Student: Which surface does this nanobody cover on its target, a nucleotidyltransferase family protein from Clostridia?

Target: MDRQEILNRLMAFPYDRDEYWVITGSAMVMYGIKEHAGDIDLGCSVKMADLLESDGYLYGRTKDGNRWFKVGESIEIFESWLYGSTIKMEGFRVISLNGLIEMKEKIGREKDFKDIALIKSFLKVKEELYSGDLPQTR

Starting nanobody: EVQLVESGGGLVQPGGSLTLSCAASGSTISDYLLAWYRQAPGKKRELVAGINDEGNTKYMDSVKGRFTISRDNAKNSVYLQMNSLRAEDTAVYYCAAEESSIVGQDYWGQGTLVTVSS

Structure prediction before any mutation:
């Protein structure tokens, strides 16, 4: 899925946008750091997780005890999974780039470390364009 | 790695009953969301029933009250009790063990044929 396809599917997604946020590879596509993602991955509030369960979606549990849901063929949703903050893009919440780095460090697959390098490179270019000298505290 | 093997399919009369079994090997299924799917000729594969690690269940509308999914983690197995069978229940039934794409992958059995016919 490219950026426009993600946006189109989220526009048709019948849940409150304030209750979820785009994460992982899907967030990288939203920023333009990657061209494609396999699935749409979302974090969500406890309120939205309760609604998903009430709407008849089954859930598994992560190691932290939070719920995860498969919604249709292409959407996975993870209760309360957020690091850092969110920003708005096209009216949708997306995990911040610093939050995304922390998330991928926690996942820790080889591909996630490759993704972290891409995100850091993107941040470095953005800092150079703005001449911003704020240090990255990690 | 999980391998799933279904059994218990066969020919049965309308109104009859069957129990499908799915035995897992290679790894324990205790942490998986387990499901039965079915695919009739010329139709899309559809979720029939699911059960999570807490015992919560979901059924497609047409099988509610007739089918029961259960799991036995000690036997590394999942079951589908099918009662009051109808001709439209004729399909190949697949067992699945599902996990989030972040942690792992889904695993599927080879399928077992259920035929409901006079």

Tutor: It covers a patch of strands and adjoining loops. CDR1 and CDR2 meet target L58, Y59 and R61, while CDR3 reaches the target's aromatic W68, F78 and W81 and charged K70 and E76. Numbering is sequential along each chain, not an antibody scheme. All structures and binding outcomes here are computed estimates, not measurements. Each candidate is compared with the template, the best design so far.

Student: How does the candidate L33V/D106Q fare?

Tutor: It ranks far lower. Binder L33 rested against target L58 and Y59, and D106 formed a salt bridge with target K70. The candidate has no reliable pose, so neither replacement can be singled out.

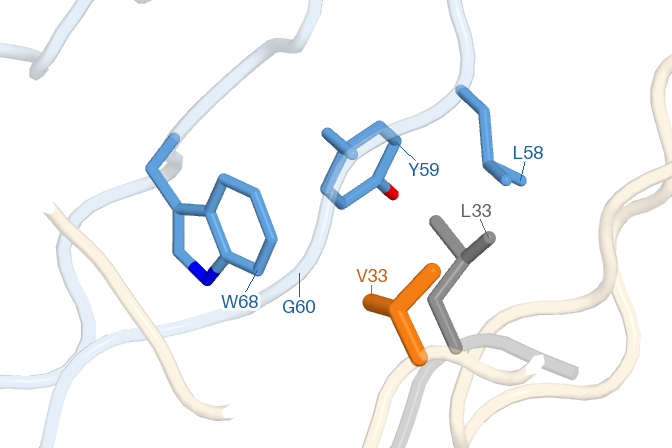
L33V near target L58, Y59, G60 and W68, with the old side chain gray, the new orange and the target blue. Throughout, dashed lines are the polar contacts of just the one model drawn; the discussion ignores those that don't recur across predictions.

Student: What about G50D/S101R?

Tutor: A large predicted loss. Binder G50 grazed target L58, and S101 hydrogen-bonded to target E76. Both replacements add bulk and charge, but the new placement is too uncertain to explain the result.

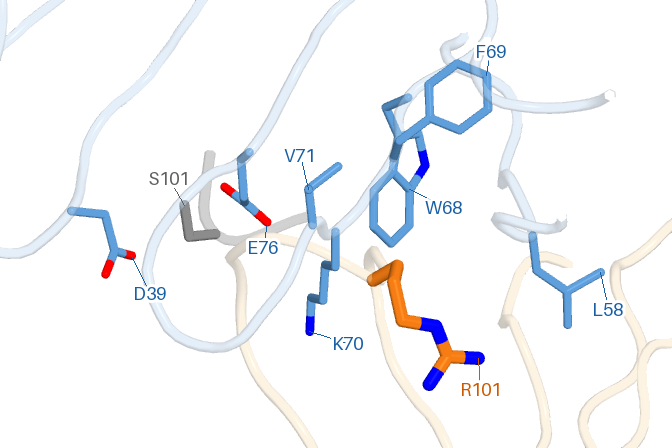
S101R, overlaid on the template's pose, near target D39, K70 and E76.

Student: And L33V/V103F/D106N?

Tutor: That comes out ahead in the prediction and becomes the template. In CDR3, V103 had no stable contact, whereas F103 lies against target T62, F78 and W81. V33 keeps target L58 and exchanges Y59 for W68, while N106 gives up the salt bridge. Covering aromatic surface with a ring plausibly helps, although the three replacements arrive together.

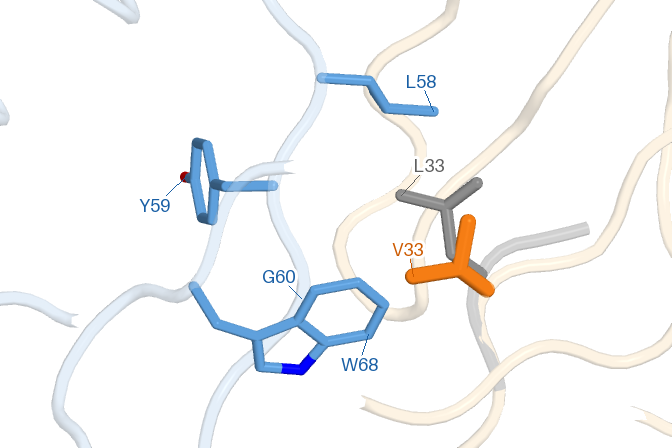
L33V beside target L58, Y59, G60 and W68.

Student: What does G50I/N106Q do?

Tutor: Predicted affinity decreases sharply. Binder G50 and N106 only brushed target L58 and K70, respectively. With no dependable new pose, those light contacts leave the loss unexplained.

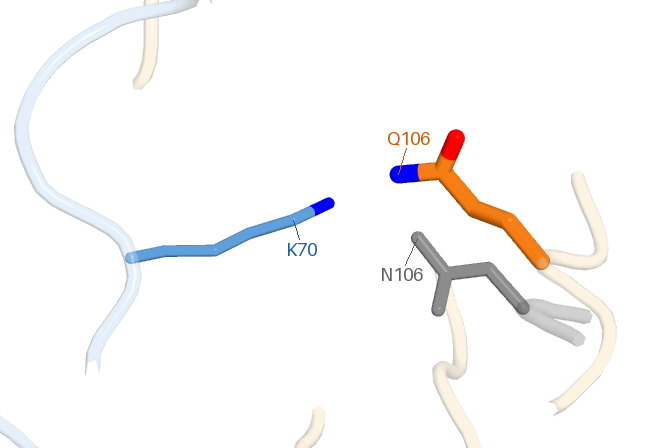
N106Q beside target K70.

Student: How about T57I/E98Y?

Tutor: This candidate falls far behind in the prediction. T57 in CDR2 skimmed target L58, and E98 in CDR3 skimmed target W68 and K70. The larger replacements cannot be placed with confidence, so the cause is unclear.

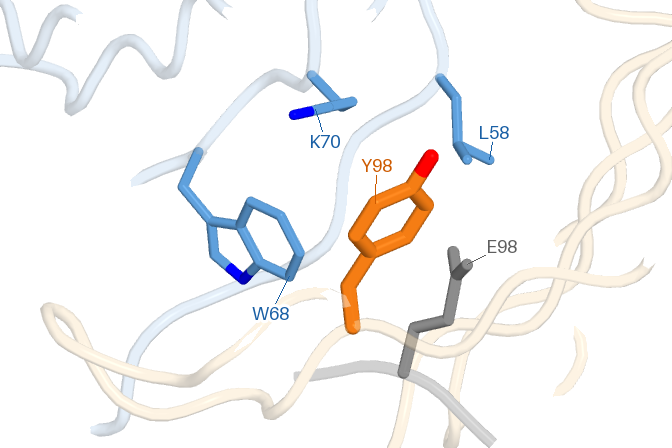
E98Y near target L58, W68 and K70.

Student: Where does E98I/S100T/I102Q rank?

Tutor: Much lower, and without a trustworthy pose. Binder E98 made little contact, but S100 sat against target W68 and F78, and I102 nestled among target T24, F78, W81 and I107. Polar glutamine may suit that greasy patch poorly, though its effect is not isolated.

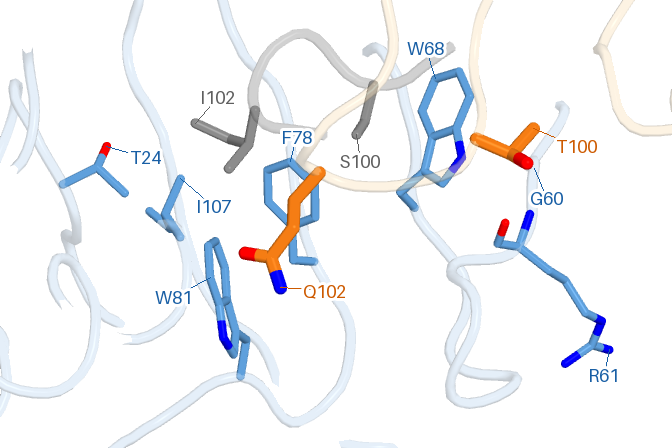
I102Q and S100T, overlaid on the template's pose, near target W68, F78, W81 and I107.

Student: What happens with G50W/E99Y?

Tutor: It is expected to enhance affinity, and both replacements join the template. Where glycine offered no side chain, W50 spreads over target Y57, L58 and Y59. Y99 trades glutamate's hydrogen bond to target W68 for packing, and makes a backbone hydrogen bond to target K70. The added aromatic surface probably outweighs the contacts that binder N52 and E54 lose nearby.

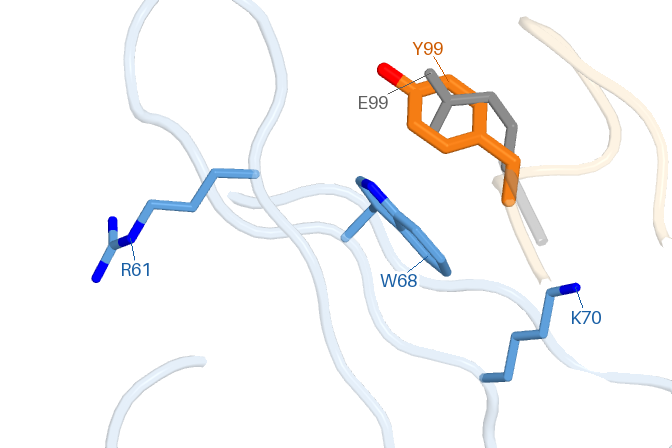
E99Y near target R61, W68 and K70.

Student: And the candidate E98F/Y99V?

Tutor: The predicted loss is large. In this template, E98 forms a salt bridge with target K70 and Y99 leans on target W68. Removing both the charge and that ring could be costly, but no convincing pose emerges to confirm it.

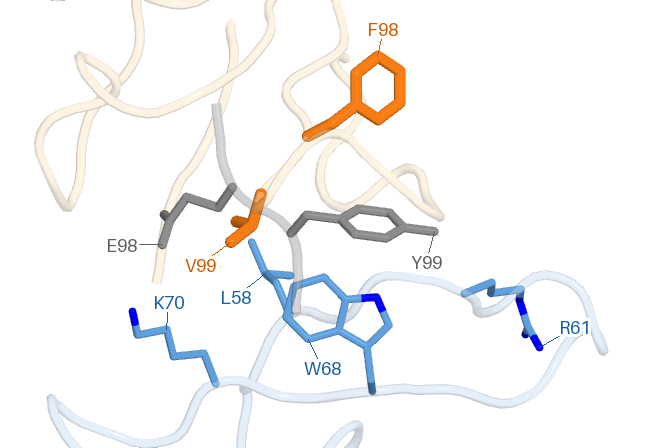
Y99V and E98F near target L58, R61, W68 and K70.

Student: How does W50F/S100G compare?

Tutor: It ranks far lower. F50 touches the same target residues as tryptophan, but G100 hardly reaches target W68 and F78, where serine packed. Binder Y99 also loses its hold on target W68 and K70. Glycine may loosen CDR3, though the smaller ring at 50 could contribute.

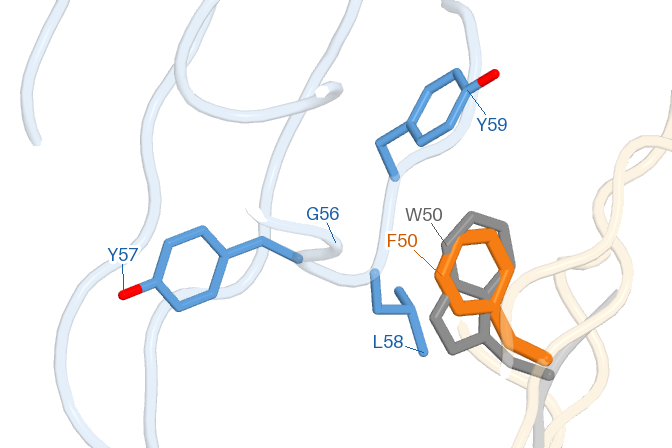
W50F beside target G56, Y57, L58 and Y59.

Student: What comes of E98L/S101H?

Tutor: Predicted affinity increases, making this the template. H101 keeps serine's backbone hydrogen bond to target E76, packs against target D39 and E76, and hydrogen-bonds to target D41. Histidine's longer reach and ability to donate hydrogen bonds seem suited to this acidic cluster. L98 makes only glancing contact, and the pair gains despite losing target K70's salt bridge to E98 and hydrogen bond to binder N106.

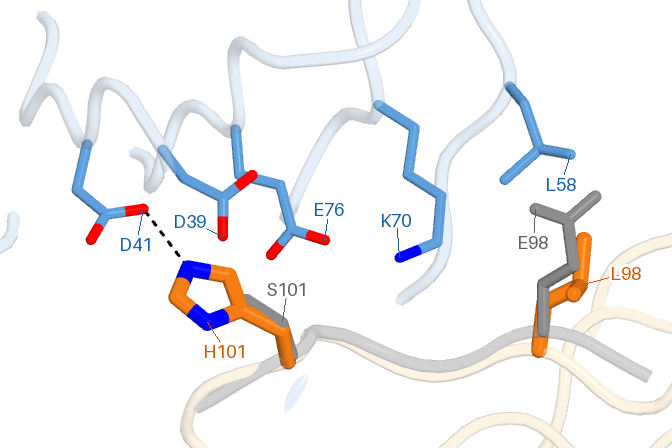
S101H and E98L near target D39, D41, L58, K70 and E76.

Student: What about D31G/Y99F?

Tutor: It ranks about the same, so the template stays. Position 31 in CDR1 has no lasting contact either way. F99 retains the backbone hydrogen bond to target K70 without the packing on W68, suggesting that tyrosine's hydroxyl is dispensable.

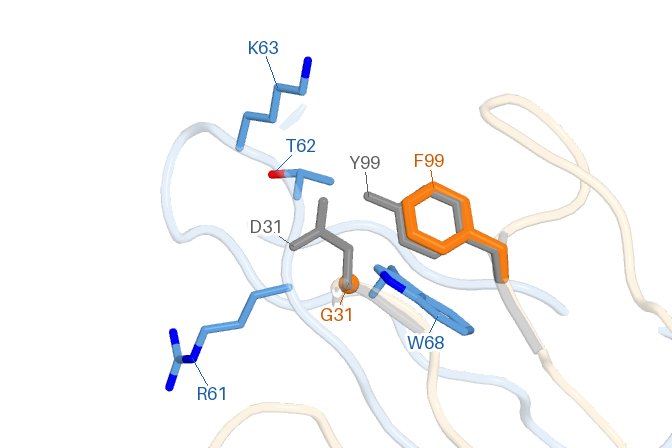
Y99F and D31G near target R61, T62, K63 and W68.

Student: And W50G/Y99Q?

Tutor: That is expected to reduce affinity greatly. G50 forfeits tryptophan's packing on target L58 and Y59, while Q99 merely grazes target W68 and E76 and lacks the bond to K70. Binder F103 also slips off target T62. Losing both rings probably leaves too little surface covered.

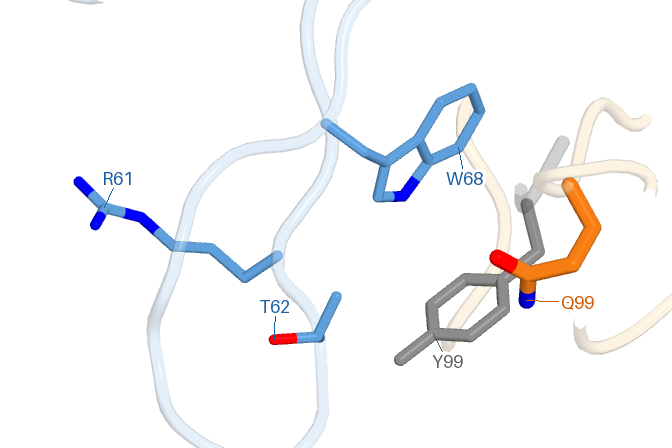
Y99Q near target R61, T62 and W68.

Student: How does W50G/N56I/Y99Q do?

Tutor: It too comes out far behind in the prediction. The packing of both rings disappears again, and I56 in CDR2 cannot make asparagine's hydrogen bond to target Y59. Here Q99 keeps the backbone bond to target K70, so that bond alone appears insufficient.

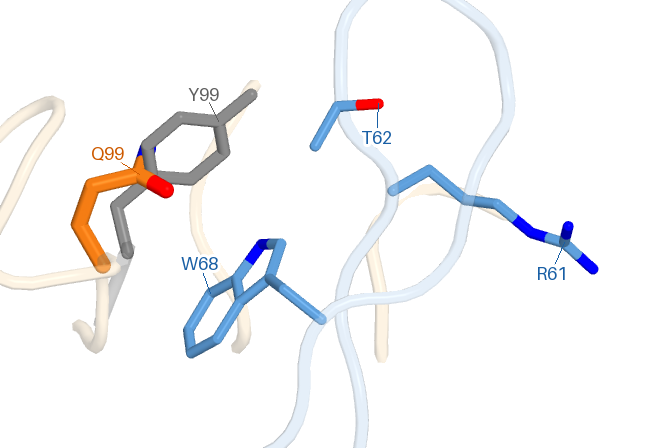
Y99Q beside target R61, T62 and W68.

Student: What is the outcome for W50G/F103V?

Tutor: A steep predicted loss, with no settled pose. These reversions remove the binder rings covering target L58 and Y59 on one side and T62, F78 and W81 on the other. That fits a role as anchors, without separating their contributions.

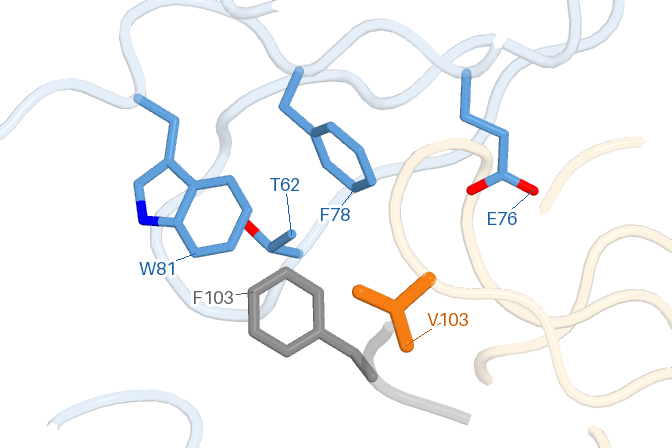
F103V, overlaid on the template's pose, near target T62, E76, F78 and W81.

Student: And L98F/Y99R?

Tutor: This candidate ranks much lower. F98 sits more snugly than leucine against target L58 and K70, but R99 loses tyrosine's packing on target W68 and backbone bond to K70. Extra contact at 98 apparently fails to compensate, and arginine may be unwelcome near the target's positive R61 and K70.

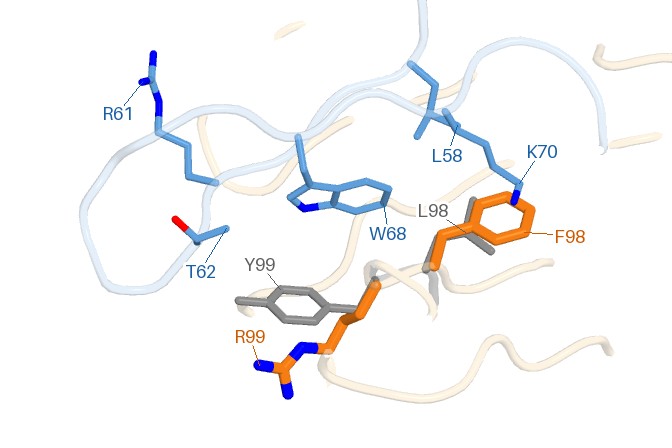
Y99R and L98F near target L58, R61, W68 and K70.

Student: What does D53I/H101K/I102F give?

Tutor: Predicted affinity decreases. In CDR2, I53 loses aspartate's faint contact with target R61. K101 makes salt bridges with target D39 and D41 in place of histidine's hydrogen bonding, and F102 adds target D41 and R109 to isoleucine's contacts. However, binder Y99 lets go of target W68 and K70, so the bigger residues may gain locally while displacing the loop.

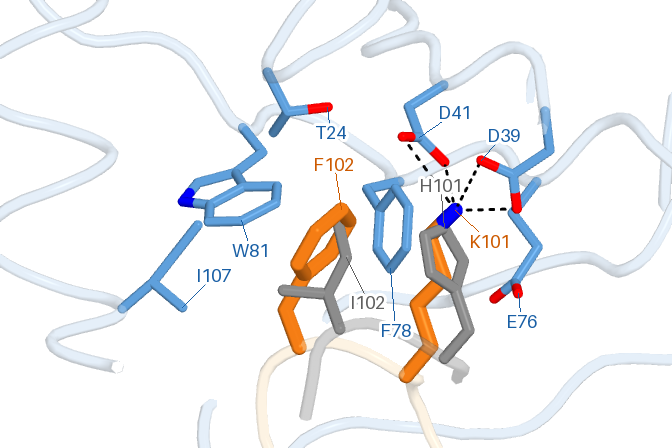
I102F and H101K near target D39, D41, E76, F78 and W81.

Student: How about Y99E/F103V?

Tutor: It lands far behind in the prediction. E99 scarcely meets target W68 and lacks the backbone bond to K70, V103 keeps none of phenylalanine's packing, and binder I102 loses target T24. Once more, the rings seem to help seat CDR3.

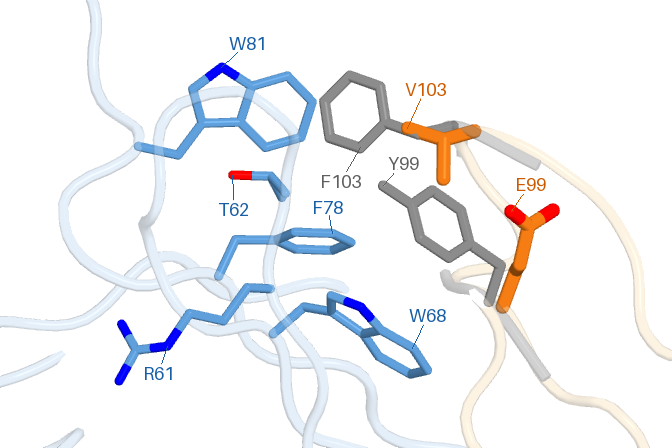
Y99E and F103V near target T62, W68, F78 and W81.

Student: Which design is best overall?

Tutor: The template carrying L33V/G50W/E98L/E99Y/S101H/V103F/D106N. It ranks far higher than the starting nanobody, and its interface is predicted with confidence.

Final nanobody: EVQLVESGGGLVQPGGSLTLSCAASGSTISDYVLAWYRQAPGKKRELVAWINDEGNTKYMDSVKGRFTISRDNAKNSVYLQMNSLRAEDTAVYYCAALYSHIFGQNYWGQGTLVTVSS

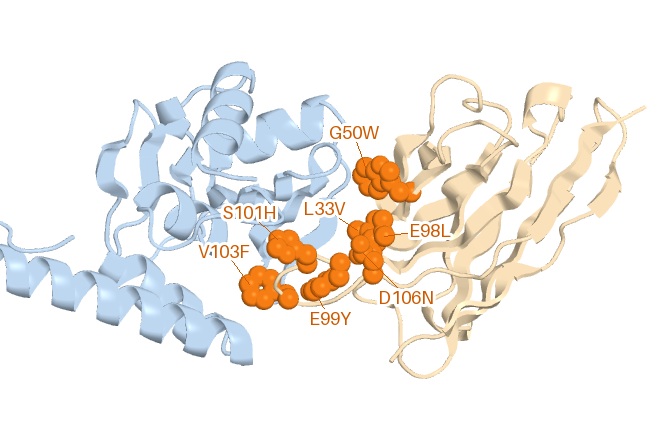
The final complex, with the target pale blue, the binder pale orange and side chains that differ from the start as orange spheres.

Student: So what does this target want from a binder?

Tutor: The predictions favor broad hydrophobic packing bordered by polar contacts, with the caution that every replacement comes in combination. They favor binder W50 over target L58 and Y59, tyrosine or phenylalanine at binder 99 near target W68, and binder I102 and F103 on target F78 and W81. The binder's smaller V33 and S100 fit against target W68. Around that core, binder H101 meets the target's acidic D39, D41 and E76, binder N52 and N56 hydrogen-bond to target Y59, and binder E54 pairs with target R61. Salt bridges to target K70 appear expendable.

The predictions disfavor candidates that strip the rings from binder 50, 99 or 103, replace S100 with glycine or threonine, or put glutamine at 102. They also argue against adding contacts in one part of CDR3 at the expense of those its neighbors already make.